The starting design was a helical minibinder of 77 residues, set against the putative HTH-type transcriptional regulator YybR.

Target sequence: MGELHENLREIVDCGLPTALDVIGDKWSFLVLRACYNGFLHFEDFQAQLGIARNILSSRLTKLVDAGILERQPCESDKRRIEYRLTRKGLDLLPAMVALRQWGEKYGGPVLPNPVLVDKQSGQPLAPVVMRSADGRELDYEDLDWAERSDLGLPPSDREGCC

Starting binder sequence: DEEEEYDFNDAMANIEAYLGILEEEADKYTKEDFREFREFIQELLEEFDDEDDDEDTREFRAAAQKAYDAATELLAQ

The two are predicted to dock like this:
Amino acid sequence: MGELHENLREIVDCGLPTALDVIGDKWSFLVLRACYNGFLHFEDFQAQLGIARNILSSRLTKLVDAGILERQPCESDKRRIEYRLTRKGLDLLPAMVALRQWGEKYGGPVLPNPVLVDKQSGQPLAPVVMRSADGRELDYEDLDWAERSDLGLPPSDREGCC
Amino acid sequence: DEEEEYDFNDAMANIEAYLGILEEEADKYTKEDFREFREFIQELLEEFDDEDDDEDTREFRAAAQKAYDAATELLAQ
């Protein structure tokens, strides 16, 4: 039975707190959602979110500073700025989709529209799942924690973490 | 004659973005880019030049001037 155990001797967990420092607020999540829906410009974000200019500006700057978005003049009209997802930002998409799927399942009576689909098949996405390195789908009971030393990994004594 | 004028909120947001670019991301751009950015900033200053002097227009002019000066300094390097 692969249960997560509390008997680990040393816990240094900077990953989730680091992510939350960047995206751990409602507006950051909603801006990112708009970005992966294809919106690029300040006026589009403002129209979609109904957000005050200074709050939106602050969130866009925060996401740019974190390397999640990059900003650049629009190629067709340099008077407008585009905010585009970086690879770092795109790598958040599976987590955002998983969170959205959880919210749709447990968080309300509303049937979502539009529906995110696989472009090739036209079908809704399957649930986001954890997978082993060998491709097997995993559930909670298949997981465990291990000490870094047991895996031959570098120790976790870096400064500035957590 | 244009129906989609460049409104003040968009202009302000874009000036703030250009200032960030010029102050924090200048290494991604060339001197020719800085010249074009400065020209655009100047065009925005001129477009809103006849606005009444209130706190919003003063804030806009200050941000735009700061972005203009940043581009000028980068061009001098």

The binder's first helix ran across the target from Phe42 and Arg53, both in helices, to Arg71, Pro73 and Ile81 on the strands. Its second helix met a positively charged target loop carrying Lys78 and Arg79. All structures here were predicted, and every binding outcome was computed from them rather than measured. Each trial made replacements in the best design so far, called the reference.

## Trial 1: Position 40

The first replacement was phenylalanine 40 to leucine, where the second helix rested on target Arg79. The variant ranked better and became the reference. Leu40 touched both Lys78 and Arg79 of the target, so a smaller, branched side chain may have fitted their hydrocarbon stems more comfortably.

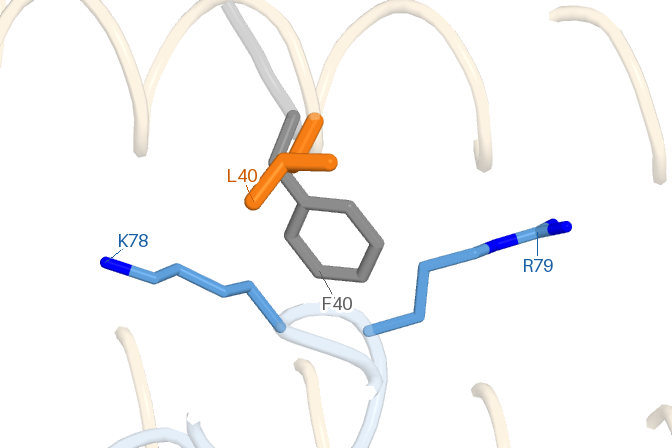
Phenylalanine 40 to leucine, with the old side chain gray, the new one orange, and target Lys78 and Arg79 blue. In every panel, a dashed line is a polar contact in that particular model; only those that persist from model to model count as bonds in the text.

## Trial 2: Positions 12 and 47

Methionine 12 to aspartate was paired with glutamate 47 to glutamine. Met12 lay against target Arg53, and Glu47 formed a salt bridge with target Arg79. The pair was predicted to destabilize the complex. Asp12 gained a salt bridge to Arg53, but Gln47 made no lasting contact, and that loss may have outweighed the gain.

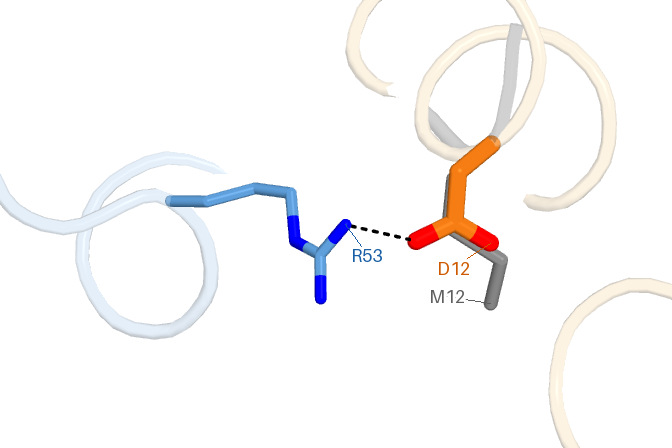
Methionine 12 to aspartate, beside target Arg53.

## Trial 3: Positions 9, 14 and 40

This trial changed asparagine 9 to arginine, asparagine 14 to glutamine and leucine 40 to tyrosine. Asn9 touched target Arg53, Asn14 hydrogen-bonded to the target backbone at Arg79 and Ile81, and Leu40 sat on the charged loop. The design ranked far worse and could not be placed reliably. Repulsion between arginines or disturbed backbone bonds could have contributed.

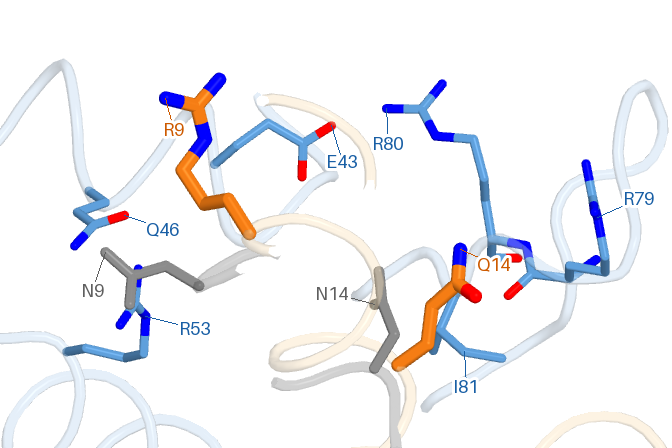
Asparagine 14 to glutamine and asparagine 9 to arginine, near target Arg53, Arg79 and Ile81.

## Trial 4: Positions 21 and 36

Isoleucine 21 to methionine altered a residue resting on target Arg71, while glutamate 36 to isoleucine altered the salt-bridge partner of target Lys78. Together they were predicted to destabilize the complex greatly, and the binder's position became uncertain. Isoleucine cannot pair with a lysine's charge, which offered one possible reason.

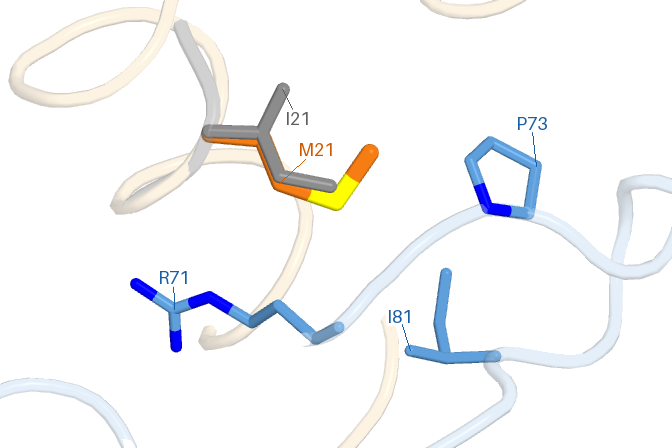
Isoleucine 21 to methionine, with target Arg71, Pro73 and Ile81.

## Trial 5: Positions 25, 40 and 56

The replacements were glutamate 25 to leucine, leucine 40 to glutamate and aspartate 56 to leucine. Glu25 paired with target Arg71, Leu40 lay on the target loop, and Asp56 had no regular partner. The result ranked much worse, with no dependable binding arrangement. Losing the salt bridge, the leucine's packing or both was a plausible cause.

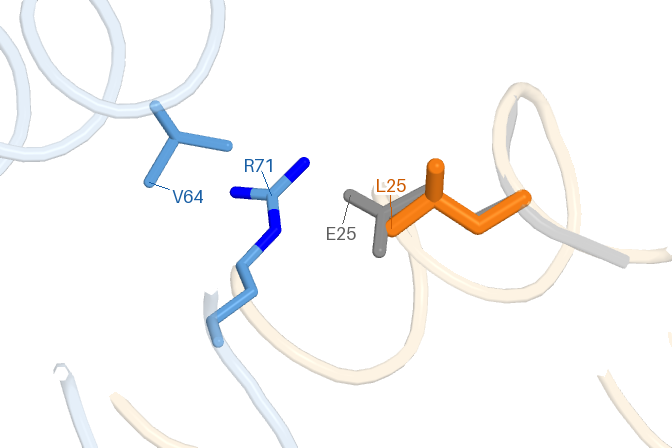
Glutamate 25 to leucine, overlaid on the earlier pose near target Val64 and Arg71.

## Trial 6: Positions 9 and 18

Asparagine 9 to aspartate, beside target Arg53, came with tyrosine 18 to isoleucine. Tyr18, in the first helix, lay against target Pro73 and Ile81 and hydrogen-bonded to the backbone of target Lys78. Strong destabilization was predicted, and no clear placement emerged. Isoleucine lacks both the ring and the hydroxyl, which may have mattered more than any attraction between Asp9 and Arg53.

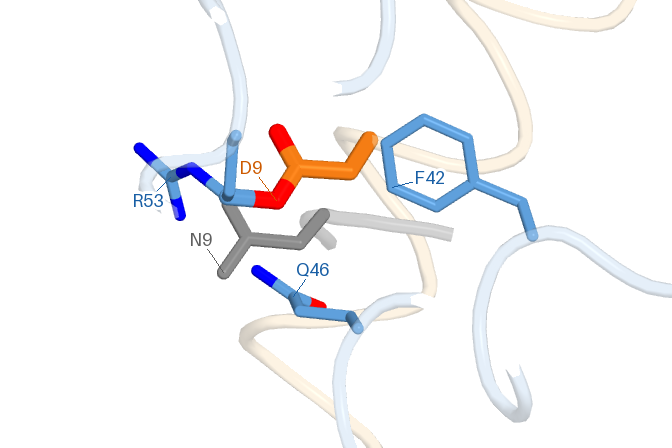
Asparagine 9 to aspartate, with target Phe42, Gln46 and Arg53.

## Trial 7: Positions 18 and 44

Tyrosine 18 to glutamine replaced the same ring, and leucine 44 to phenylalanine enlarged a residue that only grazed target Arg79. This variant ranked far worse, leaving its contacts unresolved. Glutamine can form hydrogen bonds but probably could not cover target Pro73 and Ile81 as a ring did; the added bulk at 44 may also have interfered.

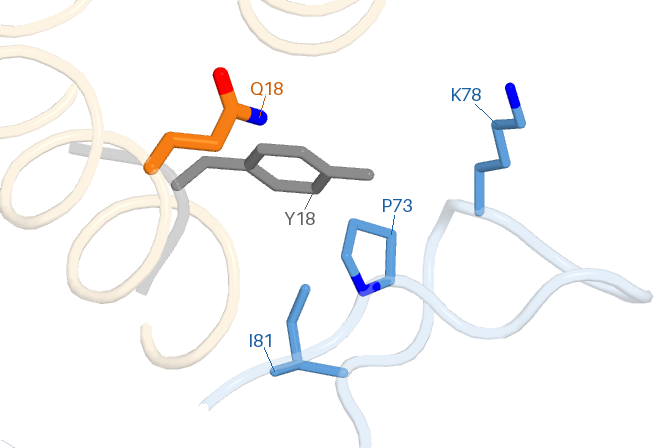
Tyrosine 18 to glutamine, with target Pro73, Lys78 and Ile81.

## Trial 8: Position 20

The only replacement was glycine 20 to asparagine, where the first helix just brushed target Arg71. It was predicted to destabilize the complex severely, and the binder had no trustworthy position. So faint a contact did not explain the result, though there may have been little room for a side chain.

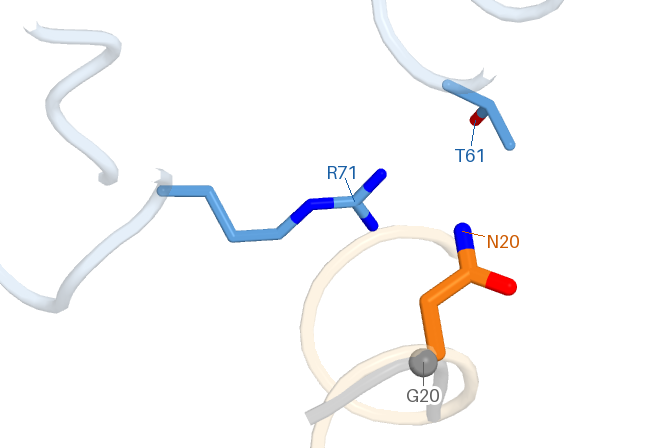
Glycine 20 to asparagine, near target Thr61 and Arg71.

## Trial 9: Positions 14, 18 and 56

Asparagine 14 to aspartate and tyrosine 18 to proline changed residues bonded to the target backbone, while aspartate 56 to phenylalanine lay outside the interface. The combination ranked much worse, without a convincing docked structure. Aspartate lacks asparagine's hydrogen-bond donor and proline tends to break helices, so either could have been responsible.

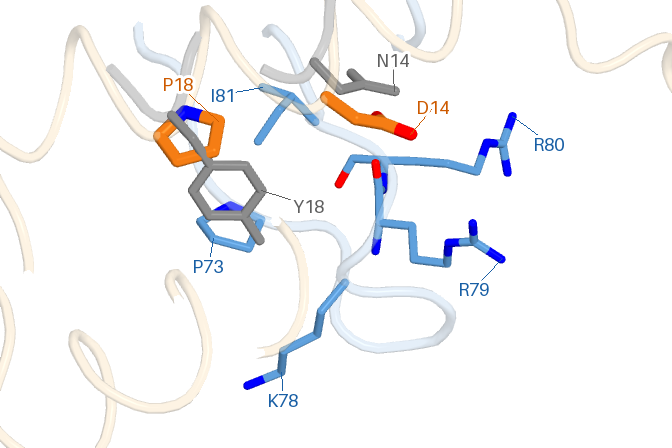
Asparagine 14 to aspartate and tyrosine 18 to proline, overlaid on the earlier pose near target Pro73, Lys78, Arg79 and Ile81.

## Trial 10: Positions 9 and 18

Asparagine 9 to histidine, next to target Arg53, accompanied tyrosine 18 to glutamine, over target Pro73 and Ile81. The prediction was a large destabilization, with the binding geometry unsettled. The resemblance to trial 7 pointed toward the missing tyrosine, although neither trial isolated it.

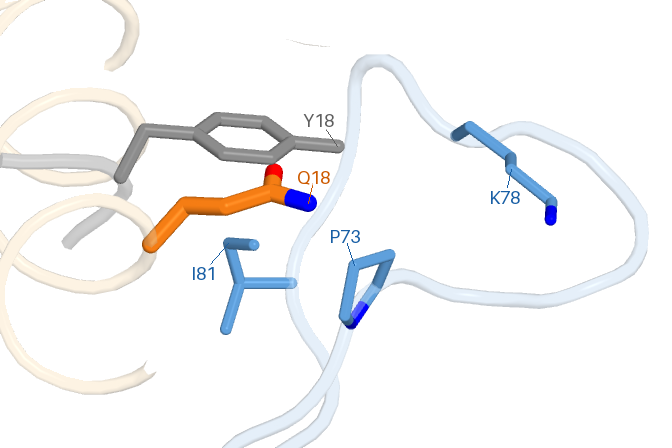
Tyrosine 18 to glutamine, overlaid on the earlier pose with target Pro73, Lys78 and Ile81.

## Trial 11: Positions 14 and 47

Asparagine 14 to tyrosine changed a partner of the target backbone, and glutamate 47 to lysine reversed the charge facing target Arg79. The design ranked worse. Tyr14 hydrogen-bonded to target Glu43 and leaned on target Arg79 and Arg80, but the backbone bonds were gone, and Lys47 put like charges together. The new contacts apparently did not compensate.

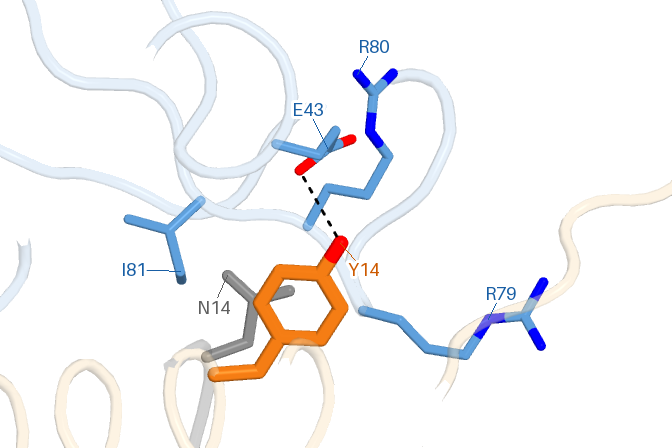
Asparagine 14 to tyrosine, with target Glu43, Arg79, Arg80 and Ile81.

## Trial 12: Position 9

Asparagine 9 to lysine was tried alone, at the contact with target Arg53. It was predicted to destabilize the complex, and the new contacts could not be assigned with confidence. A positive side chain was probably unwelcome so near the arginine.

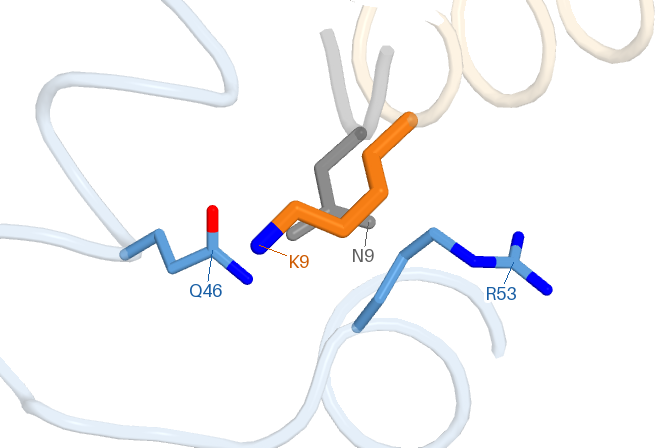
Asparagine 9 to lysine, beside target Gln46 and Arg53.

## Trial 13: Positions 10 and 18

Aspartate 10 to valine took away a negative charge near target Glu43, and tyrosine 18 to serine shortened the residue on target Pro73 and Ile81. The variant ranked far worse and found no reliable seat. Any relief of repulsion was probably overwhelmed by the loss of the ring.

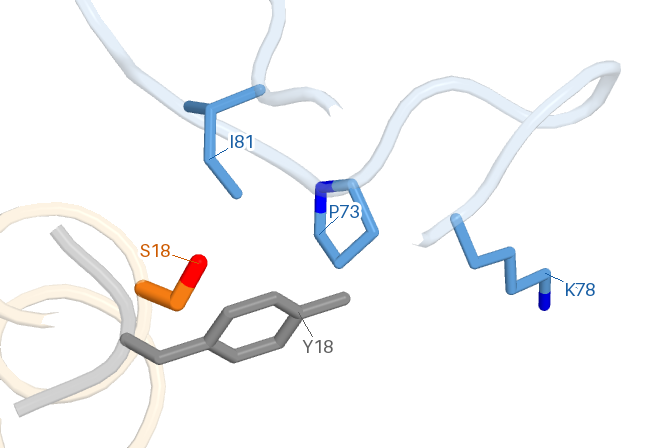
Tyrosine 18 to serine, overlaid on the earlier pose with target Pro73, Lys78 and Ile81.

## Trial 14: Positions 14 and 25

Asparagine 14 to tyrosine returned, now with glutamate 25 to glutamine. The old residues bonded to the target backbone and to target Arg71, respectively. This pairing ranked worse, and its placement was doubtful. Giving up backbone bonds, a salt bridge or both may have been the cost.

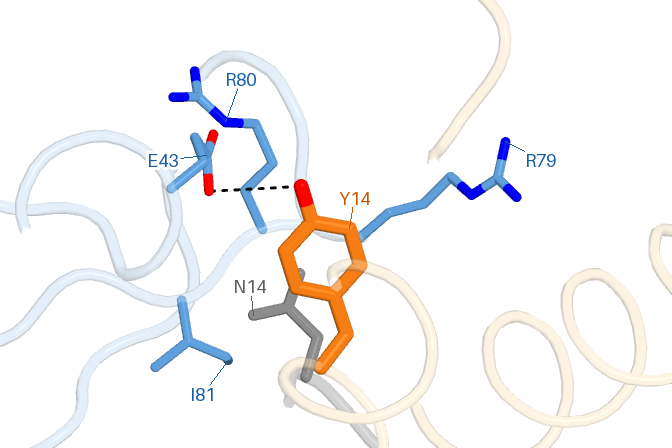
Asparagine 14 to tyrosine, near target Glu43, Arg79, Arg80 and Ile81.

## Trial 15: Positions 9 and 12

Asparagine 9 to glutamine and methionine 12 to phenylalanine both changed residues lying against target Arg53. They were predicted to stabilize the complex greatly, and the variant became the reference. Both new side chains kept that contact, and binder Ala13 joined them. Binder Tyr6 and Leu44 also settled against target Arg80 and Arg79, respectively. An aromatic face suits arginine's flat, charged tip, so Phe12 was a plausible contributor, though it was never tested alone.

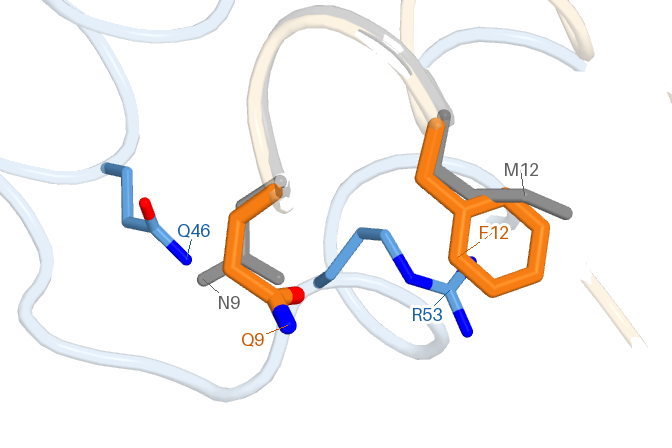
Asparagine 9 to glutamine and methionine 12 to phenylalanine, with target Gln46 and Arg53.

## Trial 16: Positions 25 and 44

Next came glutamate 25 to glycine, at the salt bridge with target Arg71, and leucine 44 to alanine, at a contact with target Arg79. The design ranked far worse. Neither small residue held a steady contact, and the binder shifted, with its Tyr6 losing hold of the target loop. A new salt bridge from binder Lys28 to target Glu70 seemed insufficient to make up the difference.

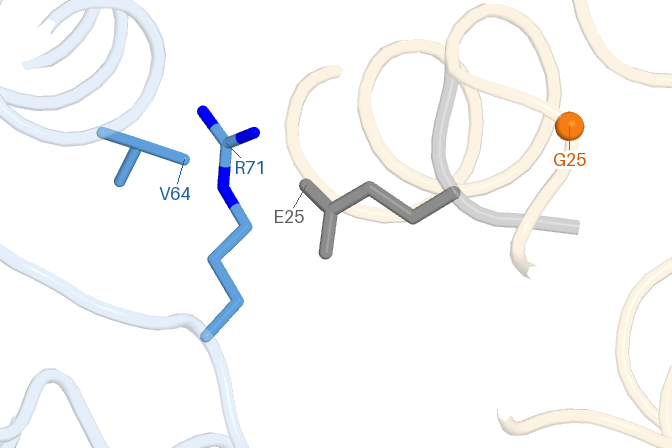
Glutamate 25 to glycine, near target Val64 and Arg71.

## Trial 17: Positions 9, 10 and 13

This trial combined glutamine 9 to asparagine, aspartate 10 to threonine and alanine 13 to glycine. Gln9 touched target Arg53, Asp10 sat near the like-charged target Glu43, and Ala13 rested on target Phe42 and Arg53. The variant ranked better and was carried forward as the reference. Asn9 stayed on Arg53, Thr10 packed against Glu43, and Gly13 made only glancing contacts. Binder Glu59 gained a salt bridge to Arg53, although binder Glu4 came near the like-charged target Asp44. Reduced repulsion at position 10 may have helped, but the effects could not be separated.

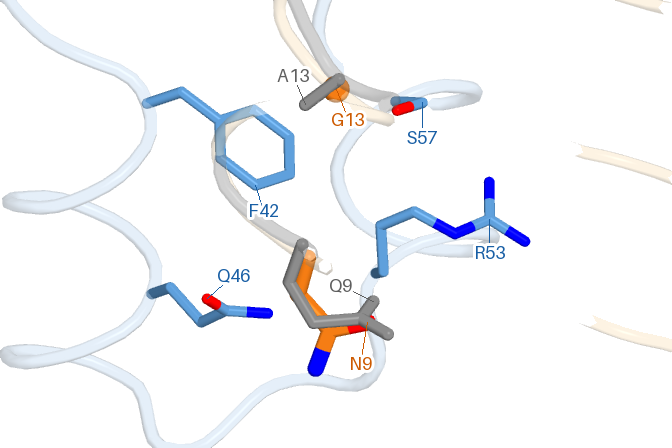
Alanine 13 to glycine and glutamine 9 to asparagine, with target Phe42, Gln46, Arg53 and Ser57.

## Trial 18: Position 47

Glutamate 47 to aspartate shortened the salt-bridge partner of target Arg79 while keeping its charge. The replacement was predicted to destabilize the complex. Asp47 had no persistent contact, suggesting that the charge needed glutamate's extra reach.

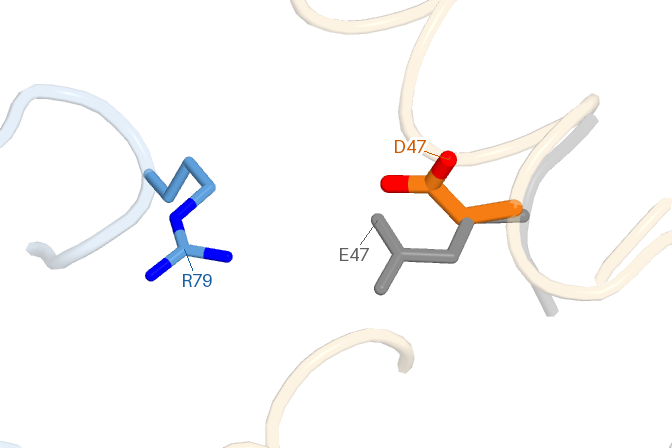
Glutamate 47 to aspartate, beside target Arg79.

## What the predictions favored

The best design came from trial 17. It ranked far better than the start and had a confidently predicted interface. It carried aspartate 10 to threonine, methionine 12 to phenylalanine, alanine 13 to glycine and phenylalanine 40 to leucine, with Asn9 restored.

Final binder sequence: DEEEEYDFNTAFGNIEAYLGILEEEADKYTKEDFREFRELIQELLEEFDDEDDDEDTREFRAAAQKAYDAATELLAQ

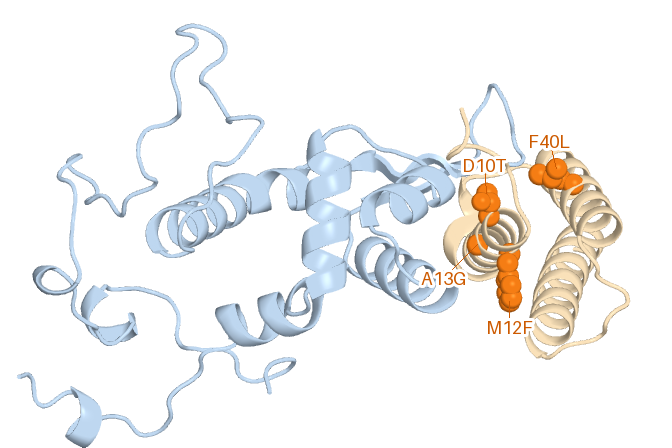
The final complex, with the target pale blue, the binder pale orange and the side chains that differ from the start as orange spheres.

The predictions favored a binder that met YybR's positive side chains with glutamates: Glu16 and Glu59 for target Arg53, Glu25 for target Arg71, Glu36 for target Lys78 and Glu47 for target Arg79. They also favored packing against those same target residues, with an aromatic Phe12 on Arg53, Ile21 on Arg71, and Leu40 and Leu44 on the loop.

In the middle of the interface, the preferred designs kept a short amide, Asn14, bonded to the target backbone, and Tyr18 covering target Pro73 and Ile81. Every variant that replaced either ranked worse, though always alongside other replacements. The best design also had neutral polar residues at binder positions 9 and 10 and glycines at 13 and 20. The clearest things to avoid, each tested alone, were a positive lysine at 9, the bulkier asparagine at 20 and the shorter aspartate at 47.